Designing a minibinder against an AraC family transcriptional regulator

The target is an AraC family transcriptional regulator from Paenibacillaceae, possibly a single domain of it: MQPILVAIPACTIIGFGNIGKPTDPGDVWPALFSRINDITDRVNPHETIGLIKRNELGYLAGVKTASNSEVPEGMSMYPIPAGQYAGVTHRGPVSKINETFEKLTDWLGANHYEPFDVVCFEVYDERFKHEQDDSELDMFIQLKPV

The starting design is a 69-residue minibinder: SVRRIYRRILREAERRLGPENPLFRLFRRLLERQYRKFRREYGEDNEEPAEQSFAGFWPRLAVLIAFSR

The predicted pose of the binder on its target:
């Protein structure tokens, strides 16, 4: 898929995990799904979001909510700043996503864009089918301000 | 089998990050913990639940590879 640039408004991700320390995605996704209906301010009820912090192996699985949404007891939140992002859609098995993500990062380098704070996020919805050839998920990288 | 899925992720991580990379070693520790947890809960031969439980490791690995260069 061809990379795109998109301006994304500020929002908040509410769910389970810890961006600041090593976190197992296999633990946080089941926790999110067991309590997802406790999150009442979801902006897009069809989406879930994975947040990845490169240097700490931090991870948070959650949903996008409006700013100032109340965080249910026992959940975590992470604010997503307004800004410019680069994104790409991965088509195919999730186990092949590295090829797609390398295309995105190679494209950034070729076009002189720089990642910022190195927060990446995954967007999941009904397109995601794990290892099926028609599975889709989106990945985004925050870019440094101009 | 879940062991096959676990080993696929582990081999790619080792190949791309290198065995001496501290982030690889930490990634391996998390992956192994999930493998032991899955085996305890579901046994070895439940491939479909294993795909769901381990799917999140692939995008995480992609980010590590891209930004470790």
């Amino acid at each position: 898929m061809q990379p795109i640039l998109v301006a994304i408004p500020a929002c908040t991700i509410i769910g389970f995990g810890n961006i600041g320390k090593p976190t197992d995605p296999g633990d946080v996704w089941p926790a999110l799904f067991s309590r997802i209906n406790d999150i009442t301010d979801r902006v897009n009820p069809h989406e879930t979001i994975g947040l990845i912090k490169r240097n700490e192996l931090g991870y948070l699985a959650g949903v996008k909510t409006a700013s100032n949404s109340e965080v249910p007891e026992g959940m975590s939140m992470y604010p997503i700043p307004a800004g410019q992002y680069a994104g790409v859609t991965h088509r195919g098995p999730v186990s092949k996503i590295n090829e797609t993500f390398e295309k995105l990062t190679d494209w950034l380098g070729a076009n002189h864009y720089e990642p910022f704070d190195v927060v990446c996020f995954e967007v999941y919805d009904e397109r995601f089918k794990h290892e099926q050839d028609d599975s889709e998920l989106d990945m985004f990288i925050q870019l440094k301000p101009v | 089998s879940v062991r096959r899925i676990y080993r696929r992720i582990l081999r790619e991580a080792e190949r791309r990050l290198g065995p001496e990379n501290p982030l690889f070693r930490l990634f391996r520790r998390l992956l192994e913990r999930q493998y032991r947890k899955f085996r305890r809960e579901y046994g070895e031969d439940n491939e479909e639940p294993a795909e769901q439980s381990f799917a999140g490791f692939w995008p995480r690995l992609a980010v590590l590879i891209a930004f470790s260069r």

All structures here are predicted, and every verdict on binding is computed from their interfaces rather than measured.

Consider Q34R+W58R in the starting binder. Does it raise, lower, or preserve predicted binding? It lowers it sharply. Originally, Q34 in the binder's second helix rests against target D24 and G26, and W58 in its third helix lies over target V94 and S95. The variant cannot be placed reliably on the target, so no new contacts explain the loss. The starting design stays.

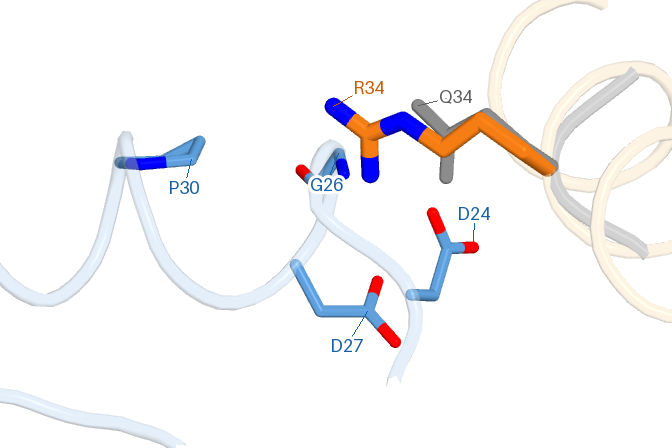
Q34R laid onto the earlier pose near target D24, G26 and D27, with the old side chain gray, the new one orange and target residues blue. Each close-up shows one of several predicted models, with close polar atoms joined by dashes; the text follows the consensus of the predictions, so the two can differ.

Does L30S+F67Y make the binder stick better? No, predicted binding is far worse. Binder S30 trades leucine's contacts with target P22 and L57 for a hydrogen bond to D24. Binder F67 sits among target R54, F101, P115 and C120, whereas tyrosine keeps only R54. Lost nonpolar packing at either site could be responsible, and neither mutation is kept.

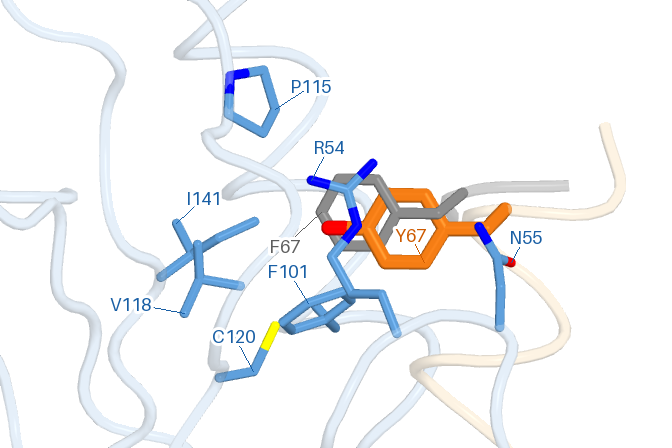
F67Y with target R54, F101, P115 and C120.

What is L26V+K37Y+A62E likely to do to binding? The prediction is a steep drop. Before the change, binder L26 meets target P22 and L57, binder K37 pairs with target D27, and binder A62 fits against target N98 and F101. No dependable complex emerges, though a charged glutamate in alanine's small space is a plausible problem.

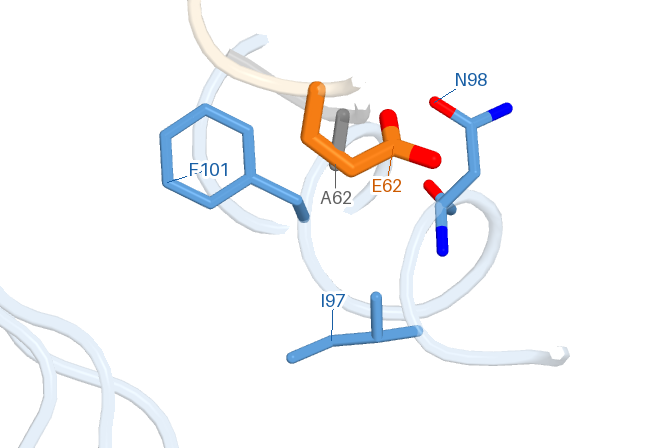
A62E laid onto the earlier pose beside target I97, N98 and F101.

Consider Q52E+I65E. Does predicted binding rise, fall, or hold? It falls a long way. In the binder's third helix, Q52 leans on target H130, and I65 only grazes target N98 and E102. The new negative charges might be repelled by target E131 and E102, but the variant's placement is too uncertain to tell.

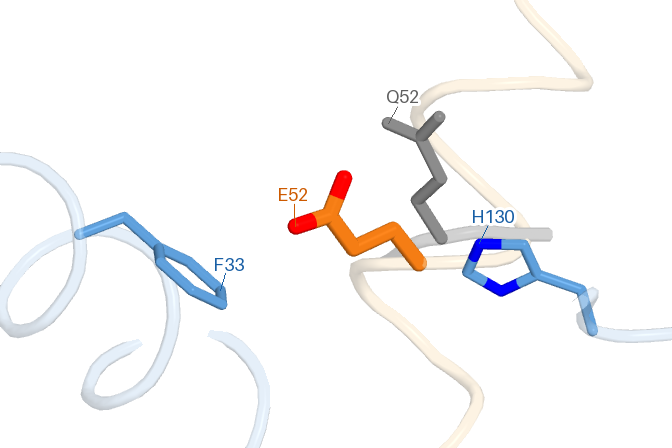
Q52E with target F33 and H130.

Would R60L+A62V give a tighter grip? No, the modelled grip is much weaker, with no trustworthy binding arrangement. Binder R60 hydrogen-bonds to the backbone of target T23 and L57, which a leucine side chain cannot do. Valine at binder position 62 adds a branch beside target N98 and F101. This variant cannot separate the two effects.

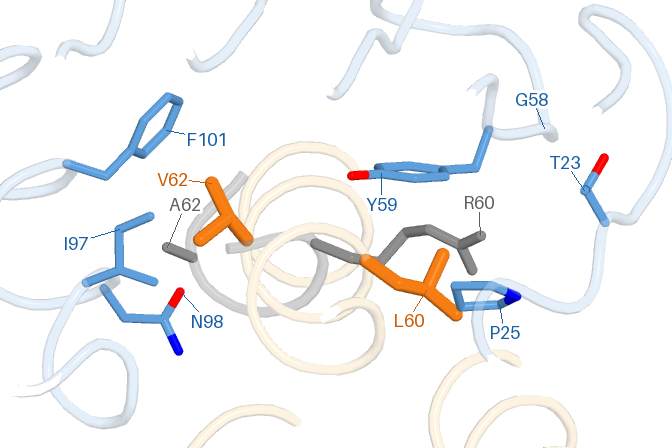
R60L+A62V with target T23, P25, Y59, N98 and F101.

What should we expect from L23F+A55L+G56K? Weaker predicted binding, in a different pose. All three original residues only brush the target. Binder position 55, formerly near target V94 and H130, now lies against R54, N55 and L57, while binder F23 and K56 make little contact. The larger side chains may not fit the original arrangement. The starting design is still the best design so far.

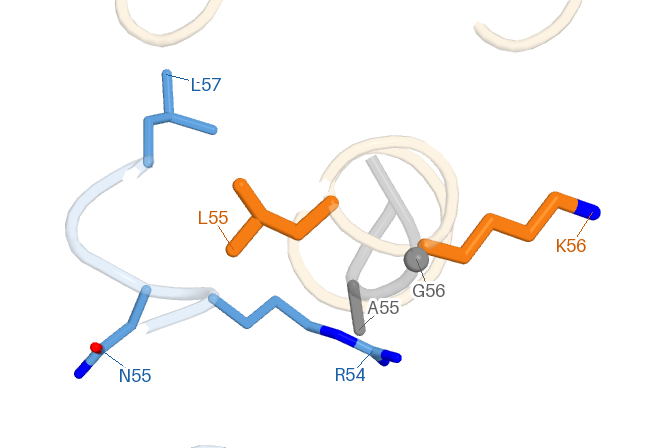
A55L+G56K near target R54, N55 and L57, with the old binder laid onto the new pose.

Consider L26R+Q34R+W58R. Does it raise, lower, or preserve predicted binding? It raises it, and this becomes the best design so far. Binder R26 exchanges leucine's packing for a hydrogen bond to the backbone of target N55. Binder R34 keeps glutamine's contacts and adds salt bridges to target D24 and D27, an acidic pair well suited to arginine. Binder R58 still covers target V94 and S95. In the first helix, binder E12 gains a hydrogen bond to target N98, while binder R8 lets go of target S95 and E131. Since Q34R+W58R alone fares badly, L26R makes the difference in this combination.

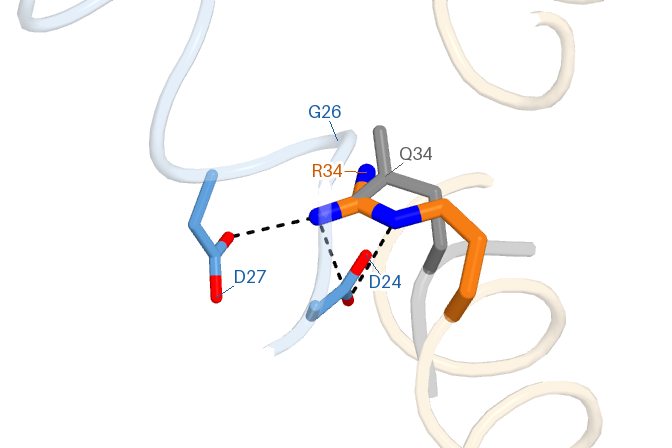
Q34R with target D24, G26 and D27.

Does adding L30Y+L61F to this new design help it stick? No, predicted binding is far worse, and no reliable fit is found. Binder L30 had been nestled against target T23 and D24, with binder L61 skimming target N98. Aromatic rings may be too bulky at one or both sites.

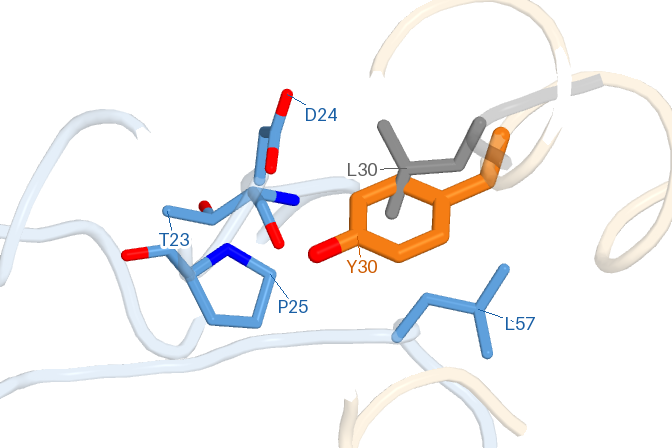
L30Y laid onto the earlier pose near target T23, D24, P25 and L57.

What is R26E+L30K+F57N likely to do? It greatly diminishes predicted binding and leaves the pose unresolved. The mutations remove the arginine that bonds to target N55 and two hydrophobic side chains that together cover target T23, D24 and P25. Lysine and asparagine probably make a poorer cover for that stretch.

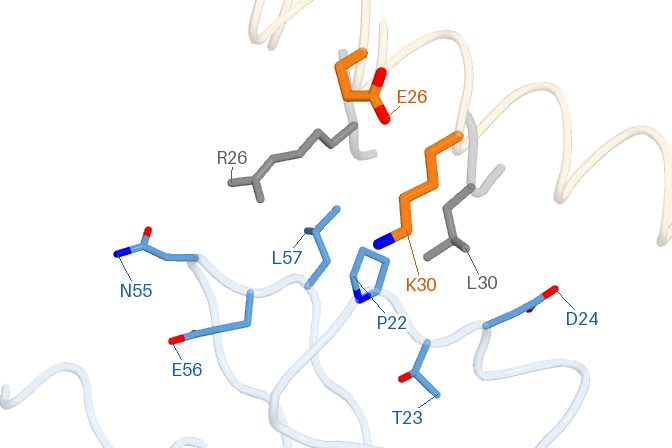
R26E+L30K laid onto the earlier pose near target T23, D24, N55 and L57.

Consider G56P+R60M. Does predicted binding rise, fall, or hold? It rises, and both mutations join the best design so far. Where glycine hardly reached target P25, binder P56 sets its ring against P25 and W29. Binder M60 gives up arginine's hydrogen bonds but stays against target P25 and Y59, and binder F27 takes over from L64 in touching target L57. This patch seems to suit nonpolar side chains, though neither mutation can be credited alone. With R60 dispensable here, A62V looks the likelier cause of the earlier R60L+A62V loss.

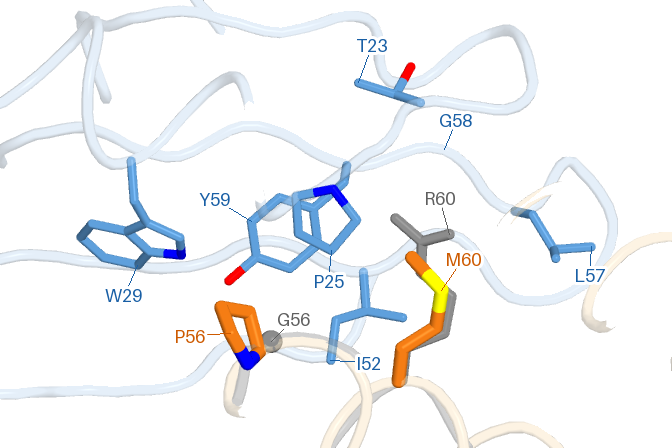
G56P+R60M with target P25, W29, L57 and Y59.

Does F27A+F57M make the updated binder hold on better? No, predicted binding worsens. Binder A27 scarcely reaches target L57, and binder M57 only brushes target D24 and P25. Binder R34 and K37 also lose some contact with target D24. The broad phenylalanine rings appear to supply packing that their replacements cannot.

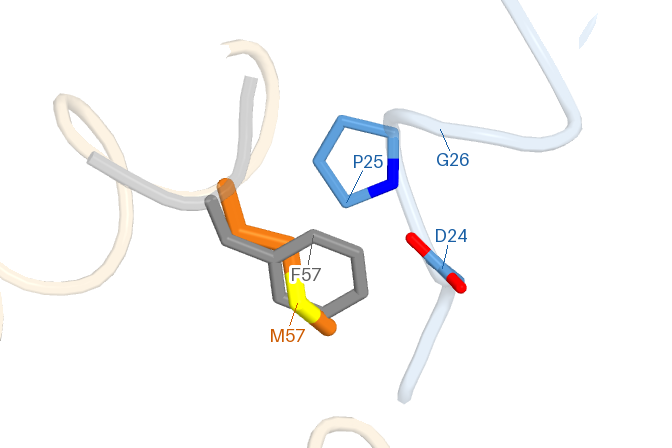
F57M with target D24, P25 and G26.

What is E12N+R26E+A55G likely to do to binding? Next to nothing is predicted, and the variant is not carried forward. Binder N12 loses the hydrogen bond to target N98. Binder E26 loses the one to target N55 but still lies against L57, and binder position 55 remains at the fringe of target V94. Neither hydrogen bond seems essential in this design.

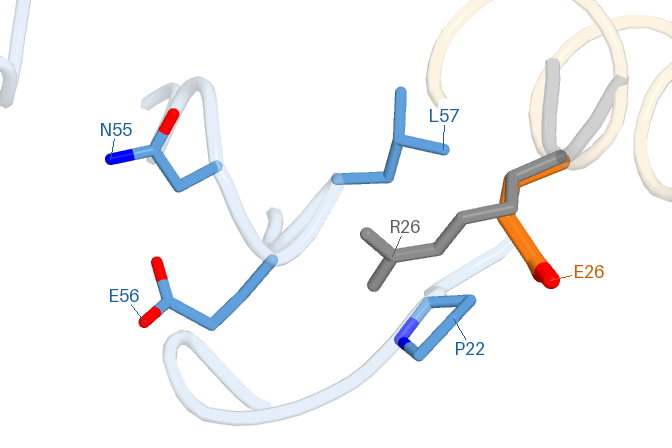
R26E with target P22, N55, E56 and L57.

Consider Q52G+A55M+A62F. Does it raise, lower, or preserve predicted binding? It lowers it severely, leaving no credible pose. Glycine removes the side chain that met target H130, and methionine adds bulk near target V94. Binder A62 is hemmed in by target I97, N98 and F101, where a phenyl ring probably cannot fit.

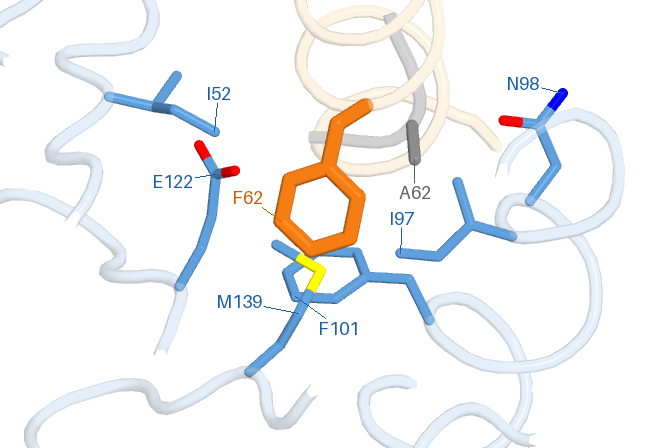
A62F laid onto the earlier pose among target I97, N98, F101 and M139.

Would E12L+R26E strengthen the hold on the target? No, predicted binding stays roughly where it was, and neither mutation is adopted. The hydrogen bonds to target N98 and N55 disappear again, while binder E26 and L64 touch target L57. Binder position 26 apparently accepts either charge now, which points suspicion for the R26E+L30K+F57N loss toward the other two mutations.

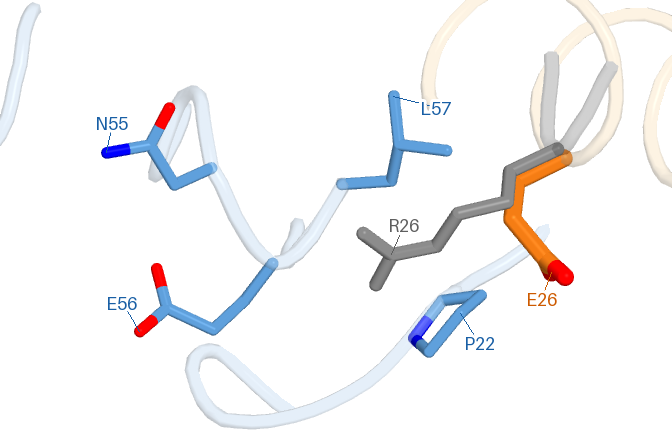
R26E beside target N55, E56 and L57.

What might R16H+L61F+F67W do? It is predicted to diminish binding. Binder H16 loses arginine's salt bridge to target E102, and binder F61 finds no lasting partner. Binder W67 stays near target R54, T105, P115 and I141 but trades F101 for V118. The missing salt bridge or the lost aromatic contact could each contribute.

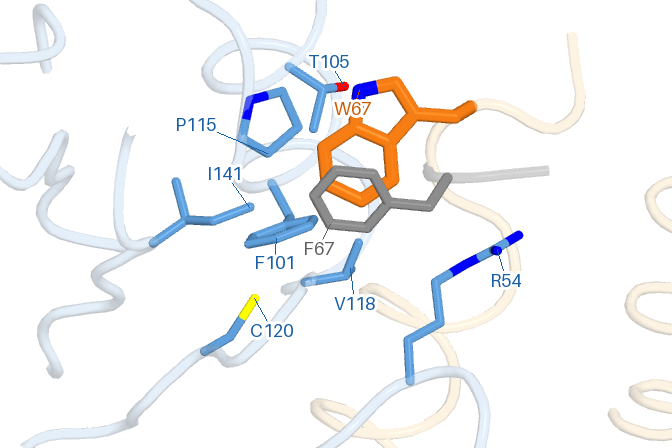
F67W with target R54, F101, P115, V118 and I141.

Consider R26Q+A55K+A66Y. Does predicted binding rise, fall, or hold? It falls. Binder K55 now reaches target V94 and F128, and binder Y66 adds target P115 to alanine's contacts with F101 and T105. However, binder Q26 lacks the bond to target N55, and binder F57 slips off target D24. The added bulk may disturb the fit elsewhere, though the contacts do not settle the cause.

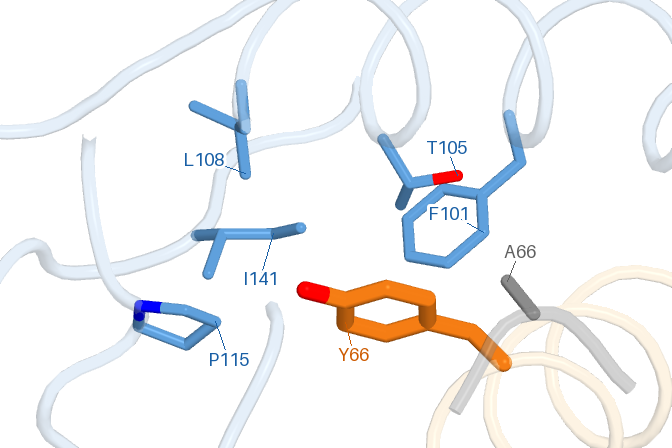
A66Y with target F101, T105 and P115.

Does L30A+F57M make the binder stick better? No, computed binding is weaker. Binder A30 and M57 only graze the stretch from target T23 to P25 that leucine and phenylalanine had covered, and binder K37 loses its salt bridge to target D24. As with F27A+F57M, thinner packing here is a likely cause, although F57M is not tested alone.

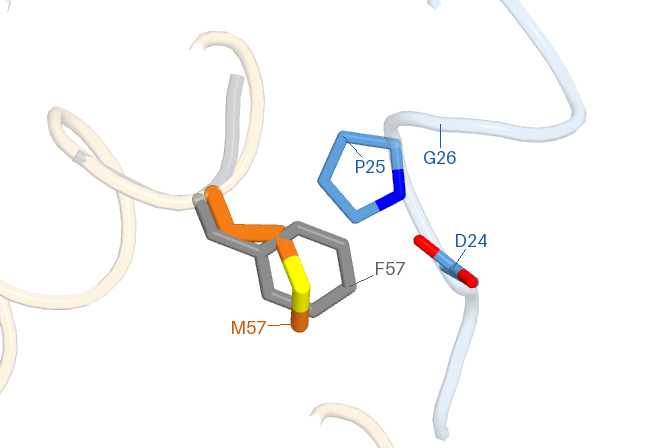
F57M beside target D24, P25 and G26.

What is R34H+M60V+F67W likely to do? Predicted binding hardly changes, so the best design so far stands. Binder H34 replaces arginine's salt bridges with a hydrogen bond to target D24. Binder V60 keeps target P25 and Y59 and adds I52. Binder W67 retains target F101 this time, and also meets C120. Each site may tolerate its substitute, or gains and losses may cancel.

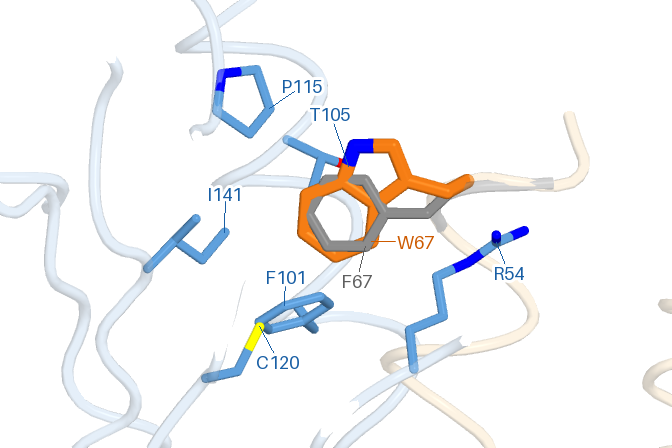
F67W with target R54, F101, T105, C120 and I141.

Consider R16N+L30N. Does it raise, lower, or preserve predicted binding? It lowers it. Binder N16 cannot maintain the salt bridge to target E102. Binder N30 hydrogen-bonds to the backbone of target T23 but loses leucine's packing against T23 and D24. The new bond seemingly fails to repay what the two mutations remove.

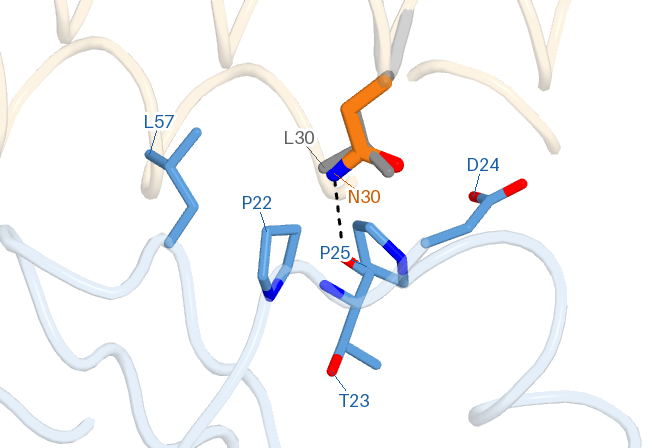
L30N with target P22, T23, D24 and P25.

The best design overall carries L26R+Q34R+G56P+W58R+R60M. Its interface is modelled with confidence, and it is predicted to bind far better than the starting design.

Its sequence is: SVRRIYRRILREAERRLGPENPLFRRFRRLLERRYRKFRREYGEDNEEPAEQSFAPFRPMLAVLIAFSR

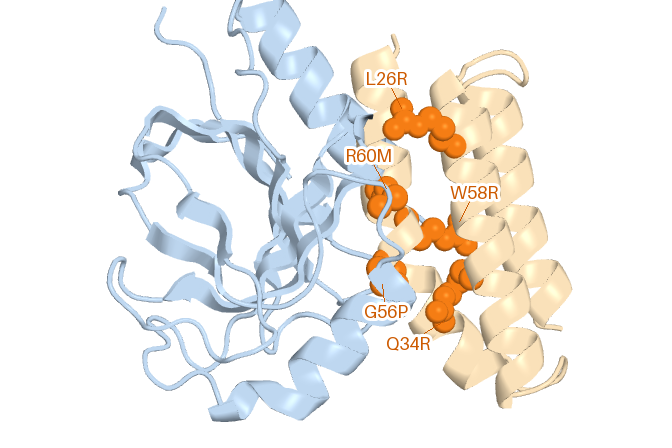
The whole final complex, with the target pale blue, the binder pale orange and side chains that differ from the start as orange spheres.

The predictions favor a binder whose third helix presents a closely fitted, mostly nonpolar face. Binder P59 meets target V94, I97 and M139, while binder A62, V63, A66 and F67 gather around target F101. Alanine is favored at binder positions 62 and 66, and a large hydrophobic ring at 67. Proline at 56 together with methionine at 60 suits the patch formed by target P25, W29 and Y59, and valine at 60 appears tolerable.

Beside this core, the predictions favor binder L30 and F57 as a hydrophobic cover over target T23 to P25. They also favor positive or hydrogen-bonding side chains at binder 34 and 37, facing target D24 and D27, and arginine at binder 16, facing target E102. Binder positions 12 and 26 look permissive in the final design, although R34 and R58 first succeed only alongside R26.

The predictions argue against enlarging binder A62, replacing L30 or F57, and giving up R16. Because every variant combines mutations, these warnings are inferences from recurring patterns.